Interviewer: The target is the beta subunit of indolepyruvate oxidoreductase from Veillonellaceae, possibly just one domain of it: MSDVTSVLFVGVGGQGTILASKILTIGLIEHGYDVKMSEVHGMSQRGGSVSTQVRFGKKVYSPIIGEGSADILVSFEEMEAARYARFLKKGGKMVVNTTQIPSLPVLSGACQYPQGIIAELKKHVPVRDLDATKIATDLGNPKSANVVLLGALIEALGLHDIDWKSIIAKTVKPAFVDINLKAFDAGMAAARQ

The starting binder is a nanobody of 121 residues, numbered sequentially: EVQLVESGGGLVQPGGSLTLSCAASGFTSNTGVSAWYRQAPGKKRELVAGIFLFGITEYMDSVKGRFTISRDNAKNSVYLQMNSLRAEDTAVYYCAREEFVVEENKFYIHWGQGTLVTVSS

The predicted pose of the binder on its target:
């Protein structure tokens, strides 16, 4: 691969996008990639929105992902996938957690959660959707949803040459290693379906 | 020098209809999230409707089924069709558009000046 791959993580605060992006970055660096990472924000129309940019390749000069530039969008929340879809390049794809977290932007009142988001996105781009929150909850720790999504991301990127489980084991707290390894495997398995 | 200009506001009787228009200029992309907000006297500005890429929309509970947001990318314009208007819909309506500024790595919300809608018997 001579080109730079751009991965955009989006979600709502507290969903663990930073840990997922950290694990991705460590594995890529140890495998010999040049990696640049940054968080995107000053203001957001949807309160609590967070995004993390990760770009990697043989040589990367900037972490910044402009509109129409992401190879893959990983969304931890269903509506955030729709909000950030404009960042996906033509031919790009999505991994979307179907969790619906209502939020109140600073400048708005109560809104109903939109229906049919995943179905509409699938008309336009390849989407791998999964209920990562339910998967993690069924494994015994809903906070491991971020690692479920990481597993789905790794499957979507085809980055099987990297020993991700070793990186997870040394990055998460020792008490949560076993469940996060299971979460990772579950995410990969869900993305293959 | 981005600009959003609303039009179409006015006085209307309950049960009536209005179409608001928002013309955008100066934006480098027409894919940003666009929305209509409203603010009644003494109230916080609130989201009425939003439209995302691919035509995905969201609506405030009290207007769902009565209001329709739409976009014409060729004209760089966003519309709000308001039907079955009620006294409670009286407010100044603002067009808003999100912009990502690559050089600053930041999102900004741009606002129009507003158009007044009065629903009065």
């Amino acid at each position: 691969m001579s080109d730079v791959t751009s991965v955009l993580f989006v979600g709502v605060g507290g969903q663990g996008t930073i840990l997922a992006s950290k694990i991705l970055t460590i594995g890529l660096i140890e495998h010999g990639y040049d990696v640049k990472m940054s968080e995107v924000h000053g203001m957001s129309q949807r309160g609590g929105s967070v995004s993390t940019q990760v770009r990697f390749g043989k040589k990367v000069y900037s972490p910044i992902i402009g509109e129409g530039s992401a190879d893959i969008l990983v969304s931890f929340e269903e509506m955030e996938a729709a909000r950030y879809a404009r960042f996906l390049k033509k031919g790009g794809k999505m991994v979307v957690n179907t969790t619906q977290i209502p939020s109140l932007p600073v400048l708005s009142g109560a809104c109903q959660y939109p229906q049919g988001i995943i179905a509409e996105l699938k008309k336009h781009v390849p989407v791998r959707d999964l209920d990562a929150t339910k998967i993690a909850t069924d494994l015994g720790n809903p906070k491991s949803a971020n690692v479920v999504l990481l597993g789905a991301l790794i499957e979507a990127l085809g980055l099987h040459d990297i020993d991700w489980k070793s990186i997870i084991a040394k990055t998460v707290k020792p008490a949560f290693v076993d469940i996060n390894l299971k979460a990772f495997d579950a995410g990969m398995a869900a993305a293959r379906q | 020098e981005v600009q959003l200009v609303e039009s179409g506001g006015g006085l209307v009787q309950p049960g009536g209809s209005l179409t608001l228009s928002c013309a955008a200029s100066g934006f480098t992309s027409n894919t940003g999230v666009s929305a209509w907000y409203r603010q009644a006297p003494g109230k916080k500005r609130e989201l009425v409707a939003g439209i995302f890429l691919f035509g995905i929309t969201e609506y405030m509970d009290s207007v769902k089924g009565r209001f329709t947001i739409s976009r014409d990318n060729a004209k760089n314009s966003v519309y709000l069709q308001m039907n079955s208007l009620r006294a409670e819909d009286t407010a100044v309506y603002y067009c808003a558009r999100e912009e990502f500024v690559v050089e600053e790595n930041k999102f900004y919300i741009h606002w129009g000046q507003g158009t007044l809608v009065t629903v009065s018997s």

Where do they meet?

Designer: The binder's CDR2 loop lies against target helices carrying Met79, Ala82, Ile117 and Leu121. CDR3 reaches the target's Val40, Gln53, Arg86 and Phe87, while CDR1 hydrogen bonds to its Glu67. All structures and binding outcomes here are predictions, with no measurements behind them. Each step swaps binder residues in the template, meaning the best design so far, and is judged against it.

Interviewer: Summarise the consequence of Phe100 to Tyr, in CDR3.

Designer: Reduced binding is predicted. Phe100 rests against the target's Val40 and Phe87, whereas the variant cannot be placed reliably. The added hydroxyl may be costly to bury among those nonpolar groups.

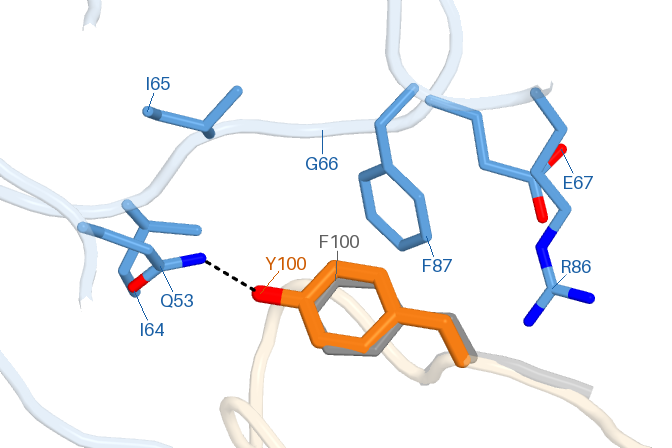
Phe100 to Tyr, with the old side chain gray, the new one orange, and target residues including Ile64 and Phe87 blue. The close-ups each come from a single predicted structure, whose polar contacts are dashed; the text counts only contacts that most of the models share.

Interviewer: How does Asn105 to Val, also in CDR3, affect affinity?

Designer: Predicted affinity falls sharply. Asn105 hydrogen bonds to the target's Gln53 and Glu39 backbone, and touches its Ile64. The variant's position is uncertain, but valine's side chain cannot make such bonds, a likely reason for the drop.

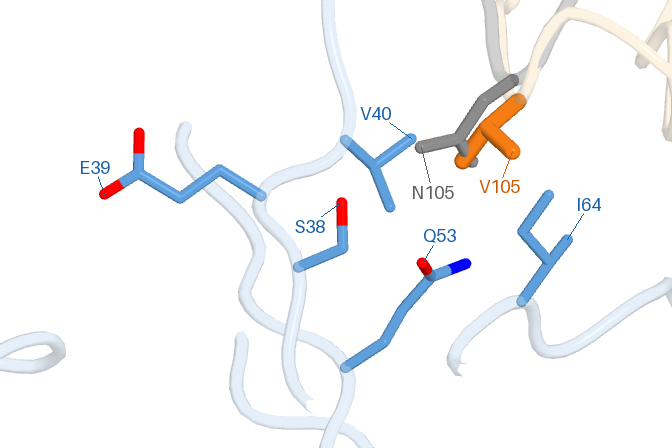
Asn105 to Val, overlaid on the template's pose, near target Glu39, Gln53 and Ile64.

Interviewer: Could Phe107 to Trp, further along that loop, boost binding?

Designer: No, it is expected to weaken binding greatly. Phe107 nestles among the target's Val40, Tyr84 and Phe87. No dependable complex emerges with tryptophan, whose double ring may be too large for that space.

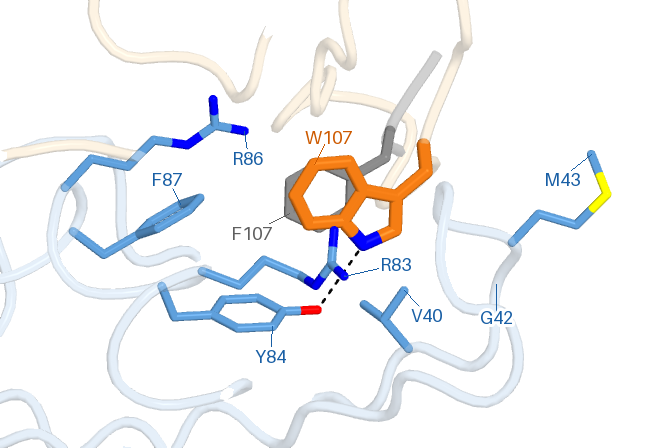
Phe107 to Trp beside target Val40, Tyr84 and Phe87.

Interviewer: Quick check on Phe54 to Lys, in CDR2: gain, loss or wash?

Designer: A large predicted loss. Phe54 lies against the target's Leu121 and His124, and the lysine variant has no clear binding position. A flexible, charged side chain is probably a poor substitute for a ring on this patch.

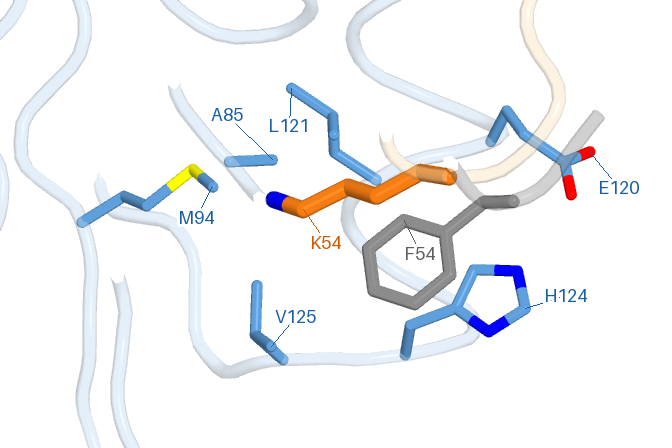
Phe54 to Lys, overlaid on the template's pose, near target Leu121 and His124.

Interviewer: What follows from Val33 to Pro, in CDR1?

Designer: Enhanced binding is predicted, and this becomes the template. Valine only grazes the target's Gln45, Arg83 and Arg86. Proline settles against Arg86, and its backbone hydrogen bonds to Gln45. The binder's Phe107 also gains a backbone bond with target Met43, and its Asp61 meets target Cys111. Proline's rigidity may hold the loop in a shape that seats the binder better.

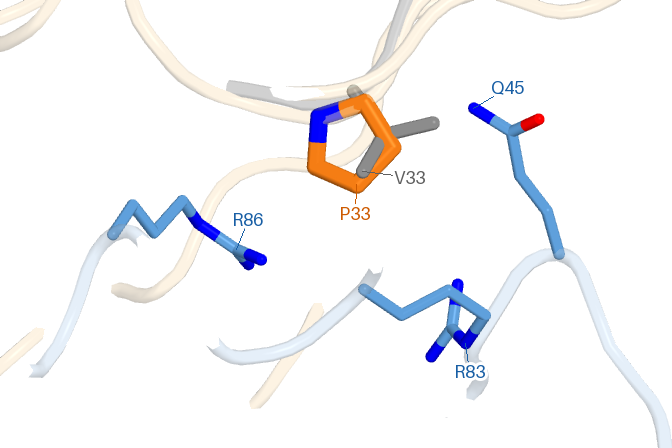
Val33 to Pro beside target Gln45, Arg83 and Arg86.

Interviewer: Evaluate Ile56 to Leu in CDR2, together with Phe107 to Tyr.

Designer: Computed affinity decreases, so neither is kept. Ile56 touches the target's Ala82, Ile117, Glu120 and Leu121, but leucine misses Ala82 and Leu121. Tyrosine keeps the old ring's packing while losing backbone bonds with target His41 and Met43. The binder's bonds to target Gln45 go too. Either swap could be responsible.

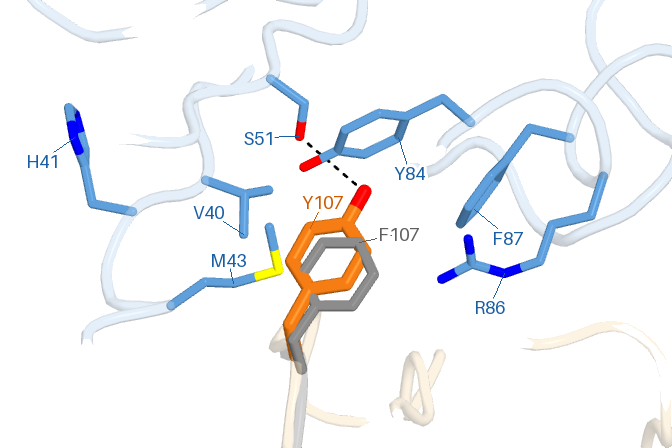
Phe107 to Tyr beside target Val40, His41, Met43 and Phe87.

Interviewer: Could Thr57 to Ala in CDR2, with Val102 to Glu in CDR3, strengthen binding?

Designer: Yes, the prediction is stronger binding, and both join the template. Position 57 hardly reaches the target's Pro114 either way. Glu102 lies against the target's Ile64 and Gly66, which valine only brushes, and the binder's Glu58 now meets Pro114, although some other CDR3 contacts lapse. Glutamate's reach may help, but neither swap is tried alone.

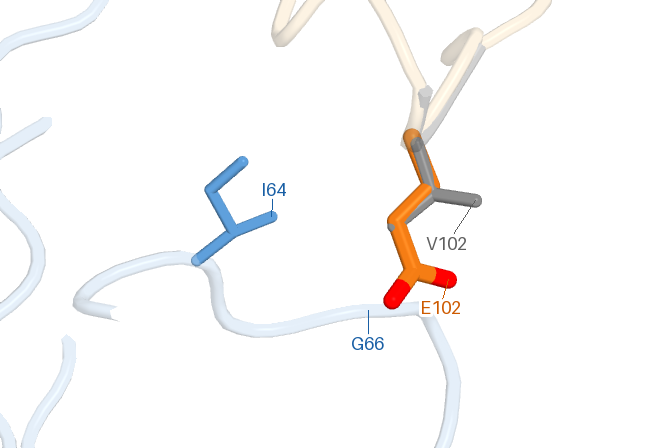
Val102 to Glu beside target Ile64 and Gly66.

Interviewer: Ala35 to Thr in CDR1, plus Phe100 to Leu: gain, loss or wash?

Designer: A heavy loss in modelled binding. Threonine hydrogen bonds to the target's Gln45, which alanine scarcely reaches. However, Phe100 in this template touches target Ile64 and Phe87, and leucine keeps only Phe87. The binder's Phe52 and Glu102 also lose target Ala82 and Gly66, respectively. The blame cannot be divided, but an added hydrogen bond clearly guarantees nothing.

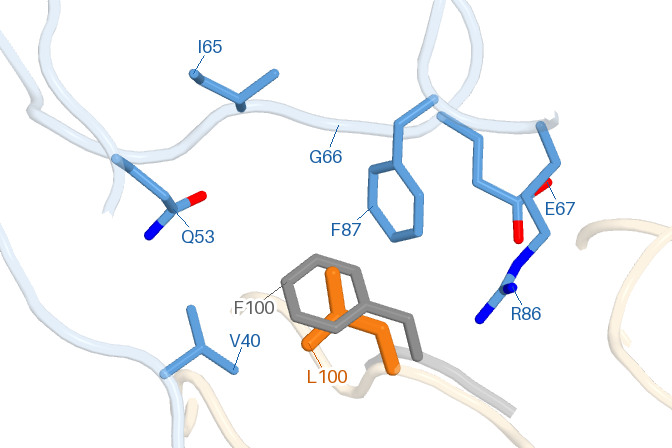
Phe100 to Leu beside target Val40, Gly66 and Phe87.

Interviewer: Sum up Phe52 to Trp, in CDR2.

Designer: Weaker binding is expected. Phe52 covers the target's Met79, Ala82 and Arg83, and tryptophan trades Ala82 for Pro114. Some CDR3 contacts return without making up the difference, suggesting that the smaller ring fits this helix better.

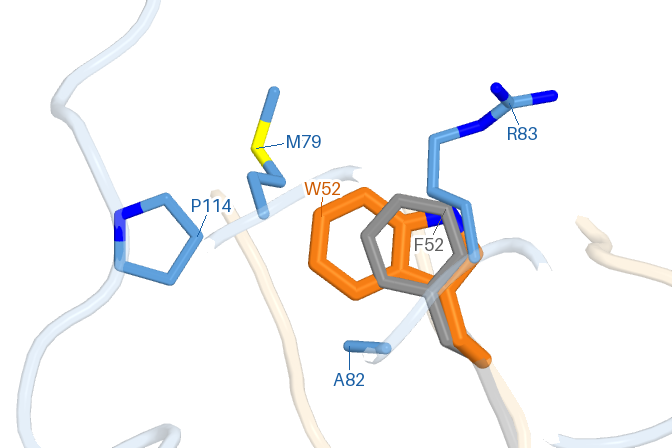
Phe52 to Trp beside target Met79, Ala82, Arg83 and Pro114.

Interviewer: What do Phe54 to Glu and Phe107 to Asn together do to affinity?

Designer: Predicted affinity drops steeply. In the template, Phe54 covers the target's Leu121 and His124, and Phe107 its Val40, Tyr84 and Phe87. The variant has no trustworthy pose. Putting polar groups on both largely nonpolar patches is probably costly, though each swap's share is unknown.

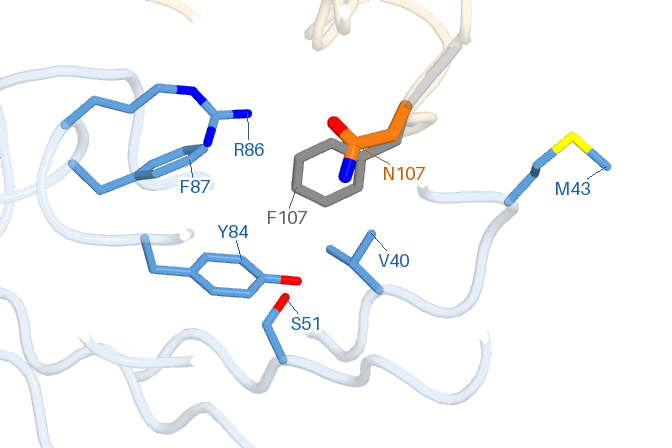
Phe107 to Asn, overlaid on the template's pose, near target Val40, Tyr84 and Phe87.

Interviewer: Might Ile56 to Tyr improve binding?

Designer: No, modelled binding is much weaker. Tyrosine hydrogen bonds to the target's backbone at Pro114 and Gln115 and still touches its Ile117, but gives up Ala82, Glu120 and Leu121. The binder's Phe52 loses Ala82 as well. The ring seems unable to fit where isoleucine sits between the helices.

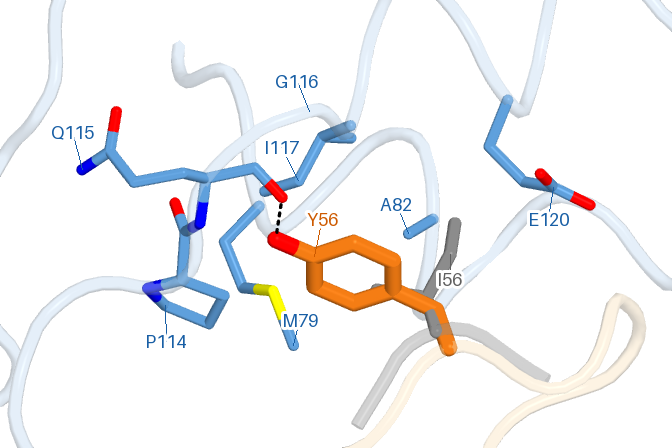
Ile56 to Tyr beside target Ala82, Pro114, Gln115 and Ile117.

Interviewer: Phe54 to Trp: gain, loss or wash?

Designer: A predicted wash, so the template keeps phenylalanine. Tryptophan retains the target's Leu121 and His124, reaches its Ala85 and adds a hydrogen bond to His124. This spot apparently has room for either ring, but the contacts do not explain why the extras bring no benefit.

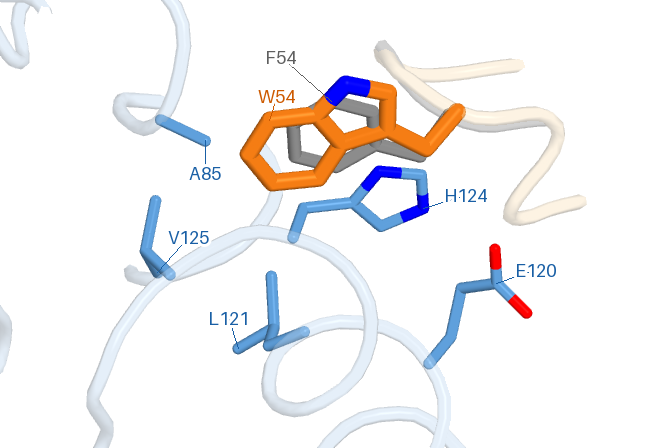
Phe54 to Trp beside target Ala85, Leu121 and His124.

Interviewer: What is the consequence of Asn105 to Tyr?

Designer: Greatly reduced binding is predicted. In this template, Asn105 hydrogen bonds to the target's Ser38 and Gln53. Tyrosine keeps the Gln53 bond, loses Ser38, bonds to the target's Ile65 backbone and presses against its Val40. Meanwhile, the binder's Phe107 comes away from target Val40 and Tyr84, and its Glu102 from target Ile64. The bulky ring may be crowding out its neighbours.

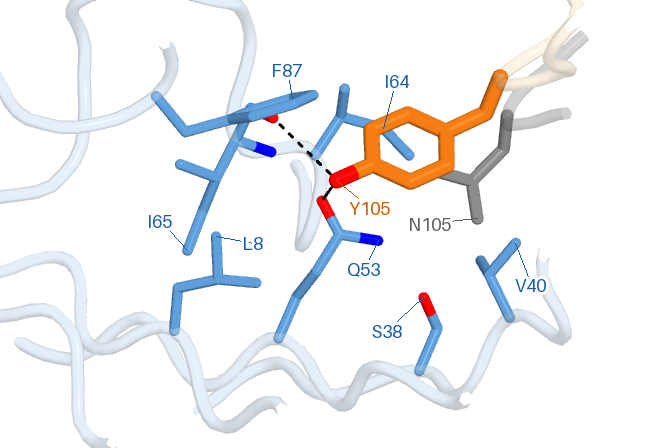
Asn105 to Tyr beside target Ser38, Val40, Gln53 and Ile65.

Interviewer: Evaluate the effect of Ile56 to Arg.

Designer: Computed affinity decreases sharply. Isoleucine bridges the target's Ala82 and the helix bearing Ile117 and Leu121, whereas arginine leaves the complex uncertain. A long, charged side chain probably matches neither the shape nor the chemistry of that mostly nonpolar gap, even with target Glu120 nearby.

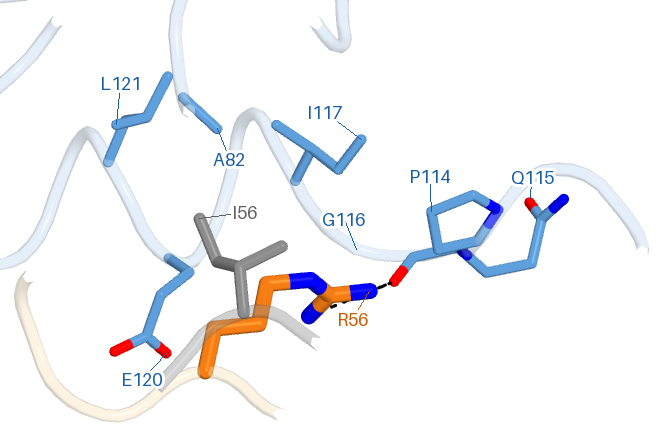
Ile56 to Arg beside target Ala82, Ile117, Glu120 and Leu121.

Interviewer: Could Glu98 to Leu, in CDR3, boost binding?

Designer: No, far weaker binding is expected. Glu98 forms a salt bridge with the target's Arg86, and the leucine variant cannot be positioned with confidence. Leucine has similar bulk but no charge, so it presumably leaves the arginine without a partner.

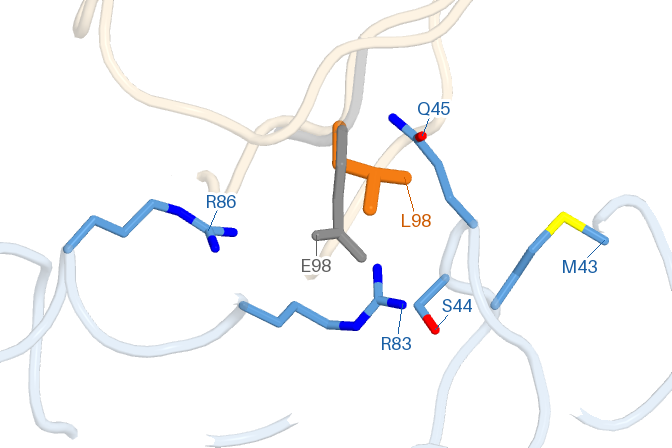
Glu98 to Leu, overlaid on the template's pose, near target Gln45, Arg83 and Arg86.

Interviewer: Ser34 to Asn in CDR1, with Glu58 to Asp in CDR2: gain, loss or wash?

Designer: A predicted loss. Serine just skims the target's Gln45, and asparagine makes no lasting contact. Aspartate touches target Pro114 as glutamate does. Such small differences do not account for the result or single out either swap.

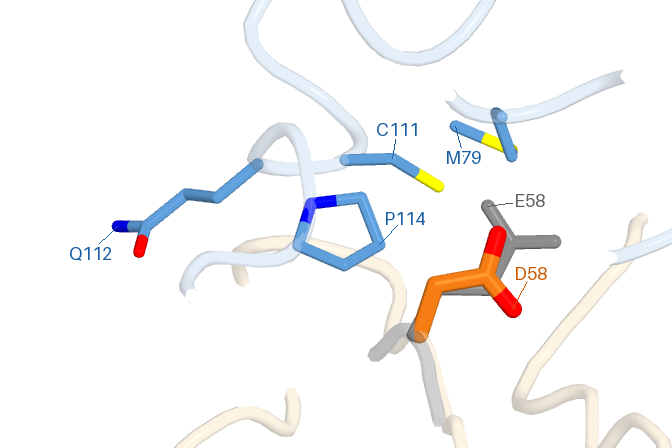
Glu58 to Asp beside target Met79, Gln112 and Pro114.

Interviewer: Summarise Glu98 to Ala.

Designer: Modelled binding is severely reduced. Alanine cannot make glutamate's salt bridge to the target's Arg86, and no reliable pose is found. Since a small nonpolar residue fares as poorly as leucine, the missing charge is a likelier cause than crowding.

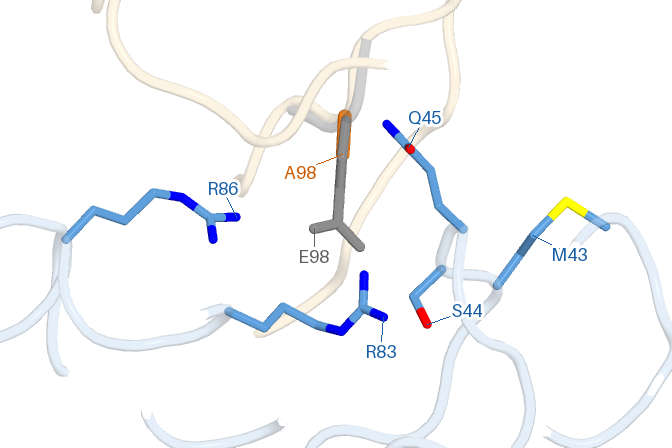
Glu98 to Ala, overlaid on the template's pose, near target Gln45, Arg83 and Arg86.

Interviewer: How does Glu58 to Tyr affect affinity?

Designer: Predicted affinity increases, and the swap enters the template. Glutamate touches only the target's Pro114, while tyrosine also reaches its Met79 and Val106. The binder's framework residue Leu47 now meets Val106 too. A broad ring probably covers this nonpolar patch better than either acidic side chain.

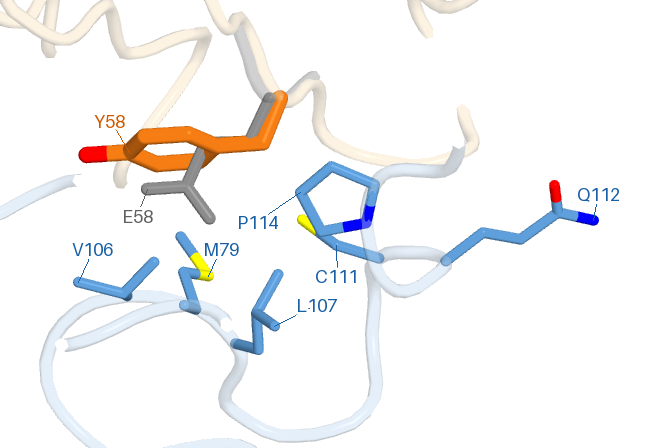
Glu58 to Tyr beside target Met79, Val106 and Pro114.

Interviewer: Which design ranks best overall?

Designer: The one carrying Val33 to Pro, Thr57 to Ala, Glu58 to Tyr and Val102 to Glu. It is predicted to bind far better than the start, with a confidently modelled interface.

Its sequence is: EVQLVESGGGLVQPGGSLTLSCAASGFTSNTGPSAWYRQAPGKKRELVAGIFLFGIAYYMDSVKGRFTISRDNAKNSVYLQMNSLRAEDTAVYYCAREEFVEEENKFYIHWGQGTLVTVSS

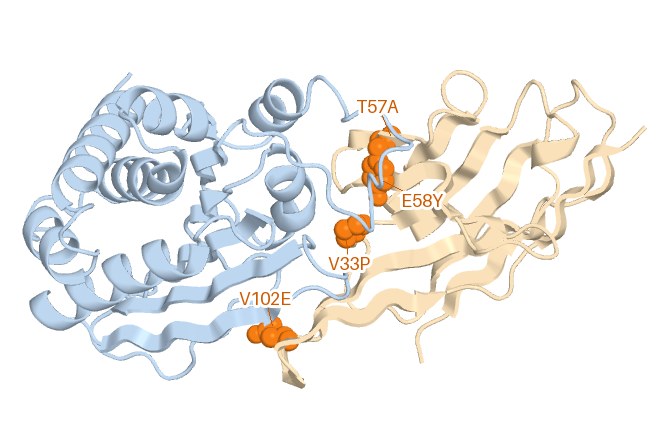
The whole final complex, with the target pale blue, the binder pale orange, and side chains that differ from the start as orange spheres.

Interviewer: What does this target want from a binder?

Designer: The predictions favor closely fitted nonpolar side chains around a few polar anchors. In CDR2, that means Phe52 on the target's Met79 and Ala82, Ile56 between the helices, and Tyr58 across target Met79, Val106 and Pro114. Position 54 takes phenylalanine or tryptophan against target Leu121 and His124.

In CDR3, they favor phenylalanine at 100 and 107 around the target's Phe87, a compact hydrogen-bonding asparagine at 105, and a negative charge at 98, which pairs with both target Arg83 and Arg86 in the final model. Glu102 is supported only in company with Ala57. In CDR1, Pro33 rests on target Arg86, while Ser29 and Thr31 bond to target Glu67, though those two are never varied.

The predictions argue against removing the charge at 98, putting charges at 54 or 56, enlarging the rings at 52, 100 or 107, and bringing tyrosine into 56 or 105, where new hydrogen bonds come at the expense of existing packing.